A glutamate on a helix of the target, a CRM domain-containing protein, lies at the heart of the site considered here, where it meets arginines from an antibody Fv. Around it are other charged and polar residues, flanked by loops bearing hydrophobic side chains.

Target sequence: MLTGKQRAFLRSIANGIKPITQIGKEGVTDAFLKQLGDALEAREIVKVTVLENSGLDVKDCANEVAQSLRAEFVQAIGSKFTIYRKSKDKPVISIPKK

Starting Fv: VH: QVQLQESGPGLVKPSETLSLTCTVSGFSVTSYFLHWVRQAPGKGLEWLGVIFGEGNPYYNTPFTSRLTISVDTSKNQFSLKLSSVTAADTAVYYCARQSSGAFDHWGQGTLVTVSS VL: EIVLTQSPDFQSVTPKEKVTITCRASQSVDDFLHWYQQKPDQSPKLLIKHASELLSGIPSRFSGSGSGTDFTLTINSLEAEDAATYYCQQGFSRPRTFGQGTKLEIK

All structures and effects on binding are computed predictions, not measurements. Binder residues are marked HC (heavy chain) or LC (light chain) and numbered sequentially along each chain; unmarked residues belong to the target.

Initially, that glutamate, E64, forms salt bridges with LC R94 and LC R96 and lies against HC F33. The light chain also engages K59, N63 and Q67, while HC F52 rests on V28.

## Variant 1: LC F92T + S93Q + R96N

In CDR-L3, the LC F92 backbone hydrogen-bonds to N63 and Q67, LC S93 grazes Q67, and LC R96 pairs with E64 while hydrogen-bonding to Q67. Swapping all three is predicted to be damaging, and the starting design stays. The variant cannot be placed reliably on the target. Losing a positive charge beside E64 is a plausible cause, although that swap is not isolated.

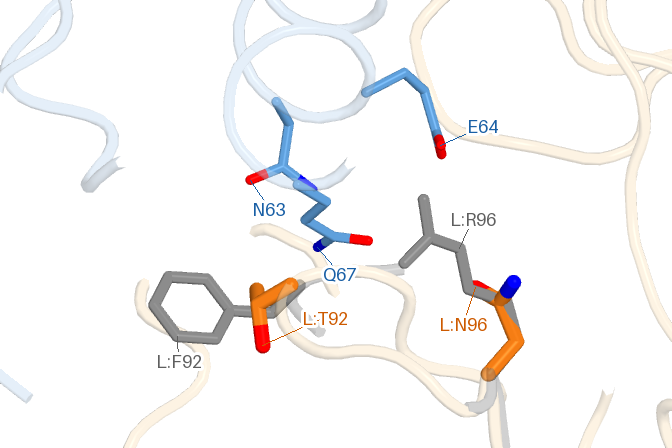
LC F92T and LC R96N, overlaid on the earlier pose near N63, E64 and Q67, with old side chains gray, new ones orange and target residues blue. Throughout, dashed lines are the polar contacts of just the one model drawn; a bond that most other predictions lack is treated as absent in the text.

## Variant 2: LC G91E

Glutamate replaces LC G91, a CDR-L3 residue whose backbone hydrogen-bonds to N63. Predicted affinity is lower, and the swap is dropped. No dependable pose emerges, but an acidic side chain here may crowd the helix or be repelled by D60 and E64.

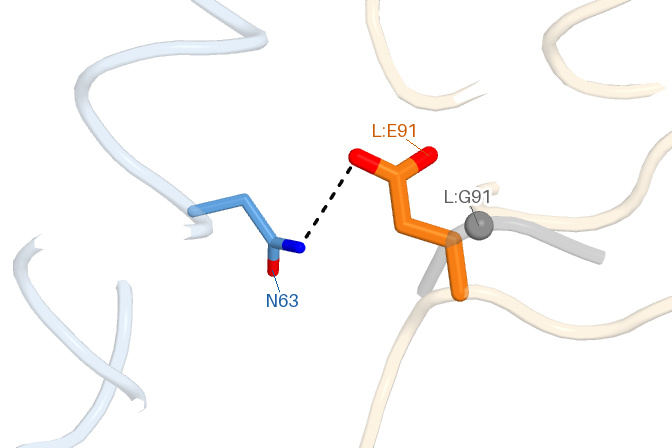
LC G91E beside target residue N63.

## Variant 3: HC S31G + HC G101Y + LC R94A

HC S31 in CDR-H1 brushes K25 and L56, and HC G101 in CDR-H3 brushes D57 and D60. LC R94 pairs with E64 and both packs against and hydrogen-bonds to Q67. The predicted effect of the three swaps is negative, so none is kept. With the binding geometry uncertain, either the lost salt bridge or the bulk of tyrosine could be responsible.

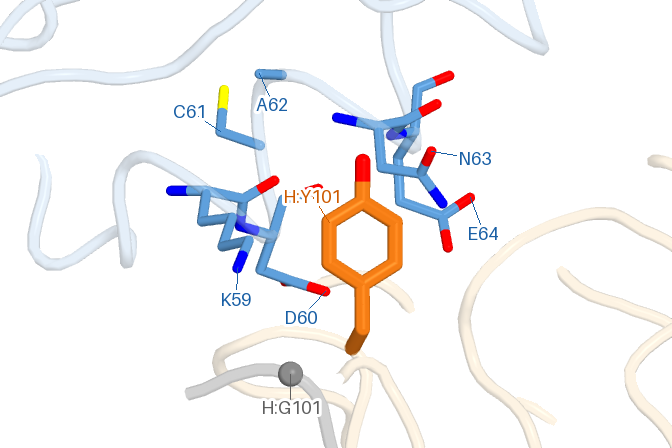
HC G101Y, overlaid on the earlier pose beside target residues K59 through E64.

## Variant 4: HC G55S + HC A102G + LC E53T

HC G55 in CDR-H2 just reaches D30, whereas HC A102 in CDR-H3 and LC E53 in CDR-L2 make no persistent contact. The combination is predicted to be advantageous and becomes the best design so far. HC S55 still only grazes D30, HC G102 now grazes D60, and LC T53 stays clear of the target. These contacts explain little, though removing a negative charge facing a largely acidic site may help.

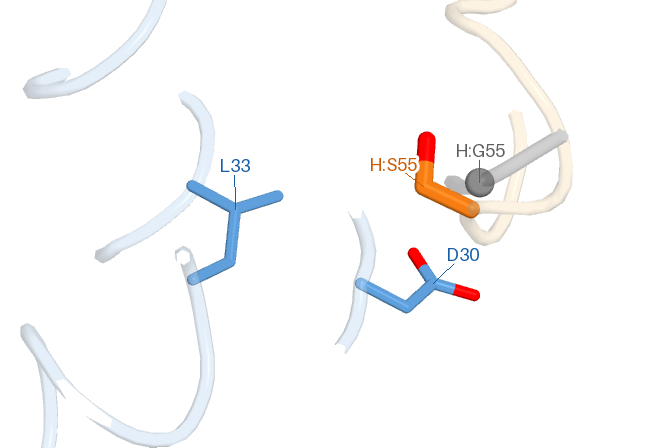
HC G55S with target residues D30 and L33.

## Variant 5: HC Y32T

HC Y32 in CDR-H1, which makes only glancing contact with G55, becomes threonine. Predicted affinity is much higher, and the swap is carried forward. The threonine itself lightly touches L56, but HC F33 gains packing on C61, and HC F52 on L33 and S68. Packing of HC F52 on G27 and LC F32 on F73 is lost. The smaller side chain probably lets the nearby heavy-chain aromatics settle more closely onto the target.

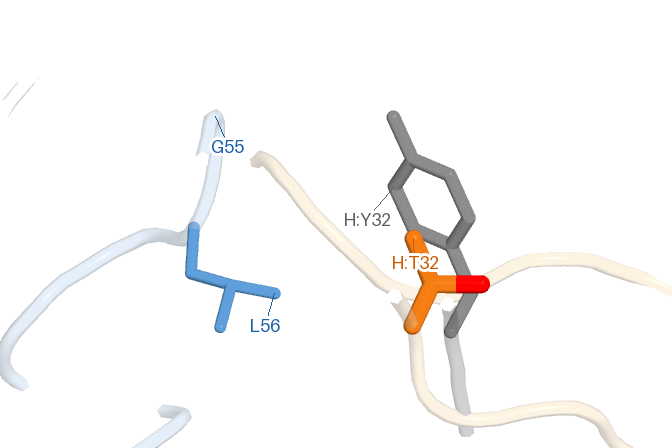
HC Y32T next to target residues G55 and L56.

## Variant 6: LC K49D

The framework residue LC K49 forms a salt bridge with D57, and aspartate reverses its charge. The predicted effect is strongly negative, so lysine stays. The variant has no trustworthy pose; most likely, attraction to D57 has turned into repulsion.

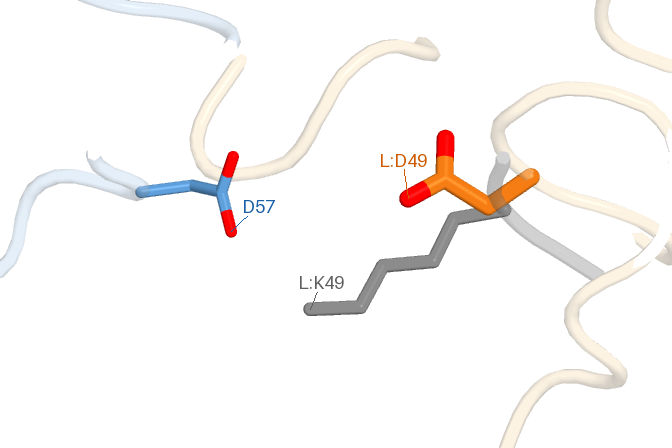
LC K49D and target residue D57.

## Variant 7: HC P57T

Threonine replaces HC P57, a CDR-H2 residue without lasting target contact. The predicted effect is positive, making this the best design so far. The threonine makes no lasting contact either. Elsewhere, LC R94 recovers a hydrogen bond to Q67, while HC F52 loses its packing on S68 and HC Q98 its hold on E64. Releasing the proline's backbone constraint may help the loop adjust, but the contacts offer no clear explanation.

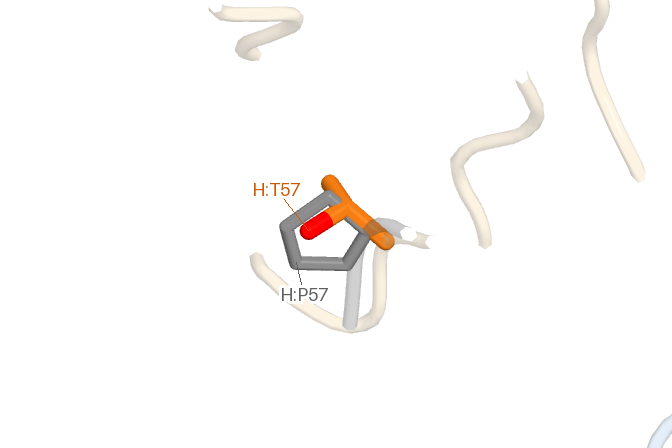
HC P57T, with no target residue near enough to draw.

## Variant 8: HC S31V

HC S31, now skimming K25, E26, G27 and L56, becomes valine. The swap is predicted to be tolerated but brings no advantage and is not retained. Valine packs against E26, HC Q98 packs against D60, and the LC R94 backbone bonds to Q67. Extra packing at this polar rim appears to be worth little.

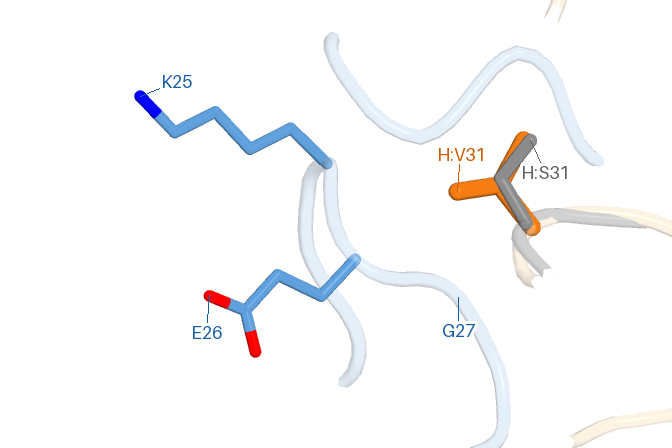
HC S31V alongside target residues K25, E26 and G27.

## Variant 9: LC R94E

Glutamate takes the place of LC R94, which pairs with E64, hydrogen-bonds to Q67 and S68, and lies against Q67. Predicted affinity is far lower, and arginine is kept. The glutamate still packs against Q67 and bonds to it through the backbone, but puts a negative charge near E64. Despite some new packing elsewhere, the contacts of LC R96 with Q67, HC T32 with L56 and HC S99 with G55 are lost. This single swap suggests that charge matters here in a way packing cannot replace.

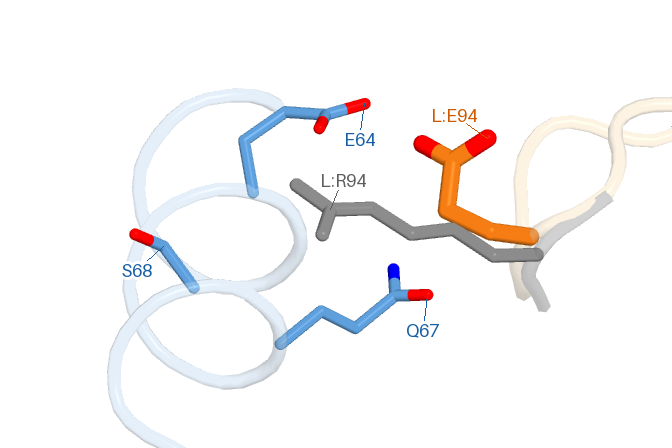
LC R94E among target residues E64, Q67 and S68.

## Variant 10: HC F33H + LC H50Y + LC G91Q

HC F33 rests on V28, C61 and E64. LC H50 in CDR-L2 lies against K59 and hydrogen-bonds to D60, and the LC G91 backbone bonds to N63. Together, the swaps are predicted to be severely damaging and are discarded.

In a shifted pose, HC H33 retains only E64 and LC Y50 only K59. LC Q91 adds hydrogen bonds to D60, N63 and Q67, and CDR-H3 gains contacts, but the heavy chain loses packing on L33 and L56 and a backbone bond to V28. New polar contacts seemingly fail to repay the lost hydrophobic fit, though no one swap can be blamed.

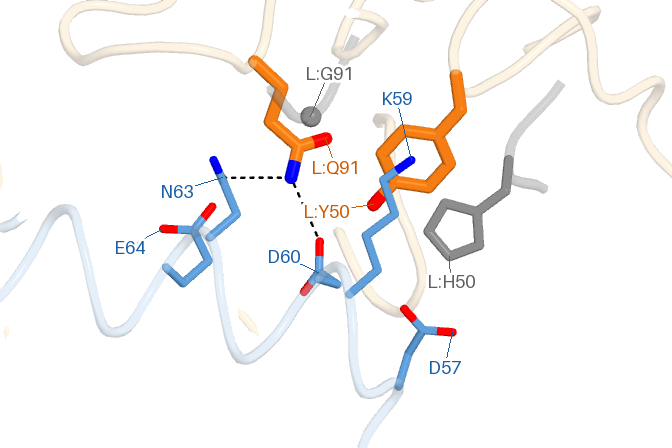
LC G91Q and LC H50Y with target residues D57, K59, D60, N63 and E64.

## Variant 11: LC S93T

LC S93, in marginal contact with Q67, gains a methyl group as threonine. Predicted affinity is essentially unchanged, so serine remains. Threonine touches Q67 just as lightly, while HC Q98 gains a hydrogen bond to E64 and the LC R94 backbone one to Q67. The position apparently has room for a conservative change.

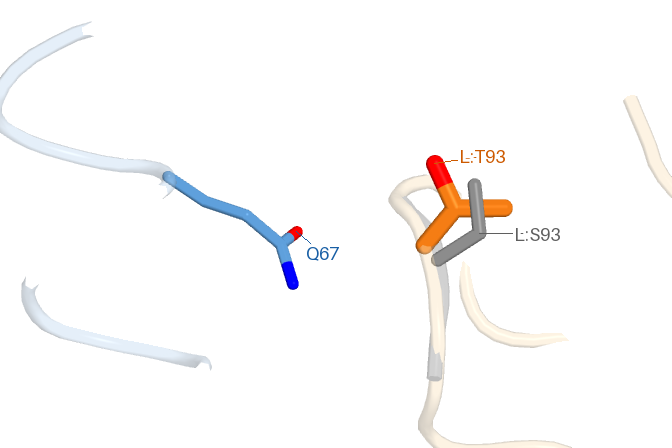
LC S93T near target residue Q67.

## Variant 12: HC T30V + G53R + S100G

HC T30 in CDR-H1 grazes E26, and HC S100 in CDR-H3 grazes G55 and D57. HC G53 in CDR-H2 forms a backbone-to-backbone hydrogen bond with V28. This set has a large negative predicted effect and is dropped.

HC V30 loses contact, and HC R53 merely skims K25 through G27, without the V28 bond. Heavy-chain packing by HC T32 on L56, HC F33 on V28 and HC F52 on L33 also goes. In exchange, the HC G100 backbone bonds to D60, LC D30 pairs with R11, and LC F32 meets F73. Arginine may not fit where glycine allowed a close approach, although it is not tested alone.

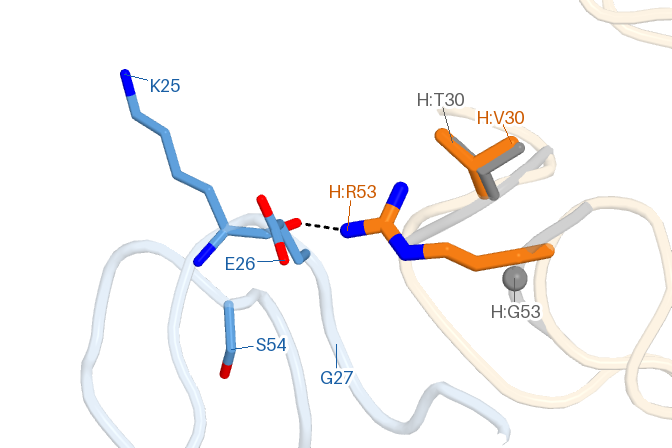
HC G53R and HC T30V near K25, E26, G27 and S54, with the old binder overlaid on the new pose.

## Variant 13: HC S55K + HC G101T + LC T53E

HC S55 now hydrogen-bonds to D30 through both backbone and side chain, HC G101 brushes D57 and D60, and LC T53 has no stable partner. With all three swapped, predicted affinity is much lower, and the best design so far stands.

Despite its complementary charge, HC K55 scarcely reaches D30. HC T101 packs against D60, and hydrogen bonds to E64 and Q67 appear elsewhere, but the V28 backbone bond and packing on L56 and C61 disappear. Lost D30 bonds, added bulk in CDR-H3 and the restored negative charge could each contribute.

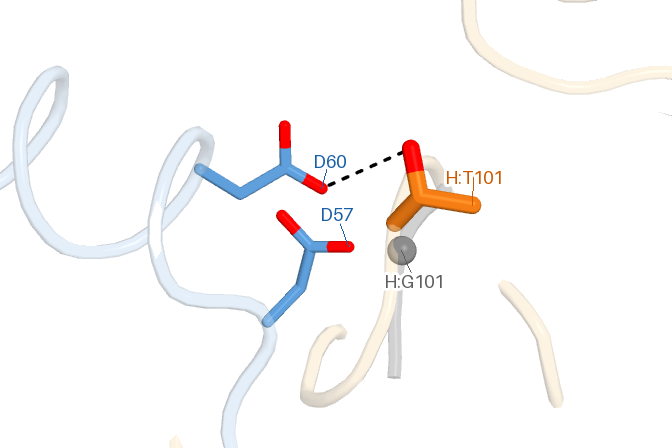
HC G101T beside target residues D57 and D60.

## Variant 14: LC F92Y

Tyrosine adds a hydroxyl to LC F92, whose backbone bonds to N63 and Q67. The predicted effect is neutral, and phenylalanine stays. The same bonds persist, presumably because the hydroxyl leaves the backbone undisturbed.

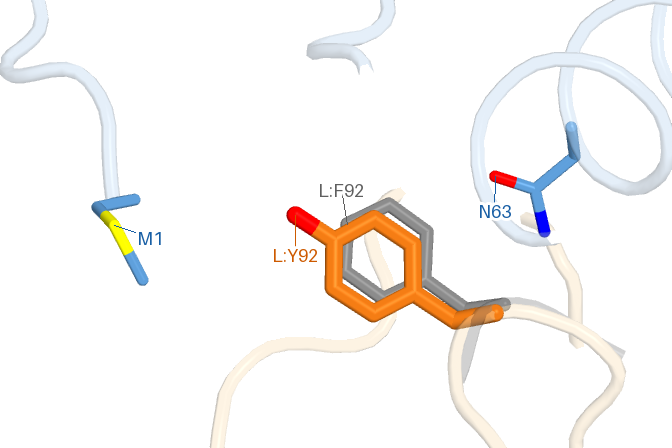
LC F92Y with target residues M1 and N63.

## Variant 15: HC S99Q + LC D31E + LC H50Q

HC S99 in CDR-H3 hydrogen-bonds to the backbones of G55 and D57, LC D31 in CDR-L1 pairs with K59, and LC H50 contacts K59 and D60. The swaps are predicted to be tolerated, without a gain, and are not adopted.

HC Q99 keeps the bonds and adds packing on G55 and L56, LC E31 keeps the salt bridge, and LC Q50 switches to a hydrogen bond with D57. HC T32 loses its packing on L56 and HC F33 on C61, while bonds to E64 and Q67 rearrange. Gains and losses plausibly cancel.

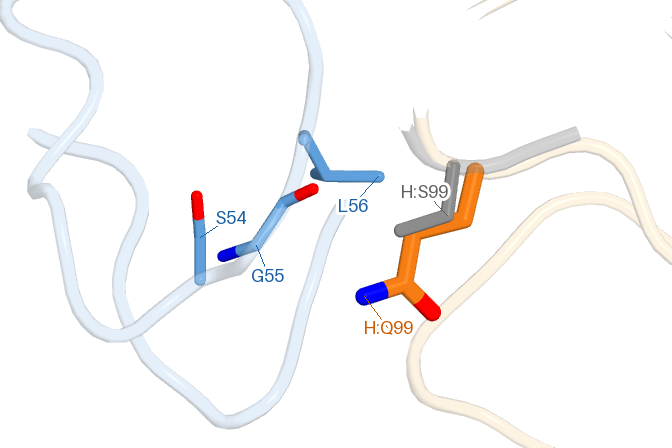
HC S99Q against target residues S54, G55 and L56.

## The final design and what the target favors

The best design overall is variant 7, which carries HC Y32T + HC G55S + HC P57T + HC A102G + LC E53T. Its predicted affinity is far higher than that of the start, and its interface is modelled with confidence.

Final Fv: VH: QVQLQESGPGLVKPSETLSLTCTVSGFSVTSTFLHWVRQAPGKGLEWLGVIFGESNTYYNTPFTSRLTISVDTSKNQFSLKLSSVTAADTAVYYCARQSSGGFDHWGQGTLVTVSS VL: EIVLTQSPDFQSVTPKEKVTITCRASQSVDDFLHWYQQKPDQSPKLLIKHASTLLSGIPSRFSGSGSGTDFTLTINSLEAEDAATYYCQQGFSRPRTFGQGTKLEIK

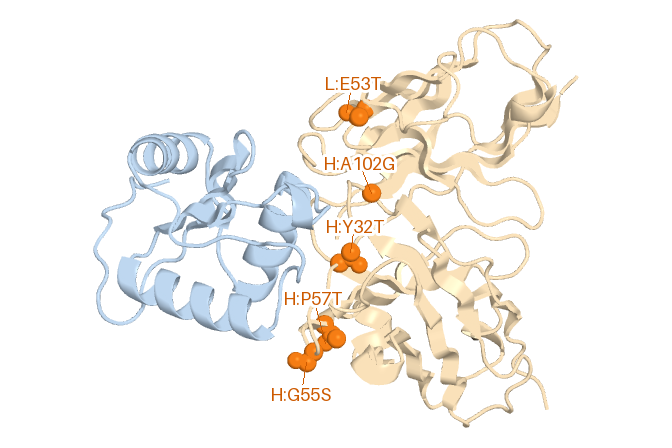
The final complex, with the target pale blue, the binder pale orange and side chains that differ from the start as orange spheres.

The predictions favor a light chain that complements the target's charges: arginines at LC 94 and LC 96 for E64 and Q67, lysine at LC 49 for D57, and either acidic residue at LC 31 for K59. Single swaps support this directly only at LC 49 and LC 94. LC F32 and LC H50 lie against K59, while the backbones of LC G91 and an aromatic LC 92 hold N63.

In the heavy chain, they favor aromatics at HC 33 and HC 52 over V28, L33 and C61, with threonine preferred to tyrosine at HC 32 and to proline at HC 57. Glycine at HC 53 and serine at HC 55 suit hydrogen bonding to V28 and D30, and polar residues at HC 98 and HC 99 serve D60 and the G55–D57 backbone.

They argue most clearly against acidic side chains facing D57 or E64. Enlarging the glycines at LC 91, HC 53 or HC 101 is also disfavored, although the heavy-chain evidence comes only from combined swaps. Added contacts alone do not ensure higher predicted affinity, especially when they come at the expense of the heavy chain's close fit.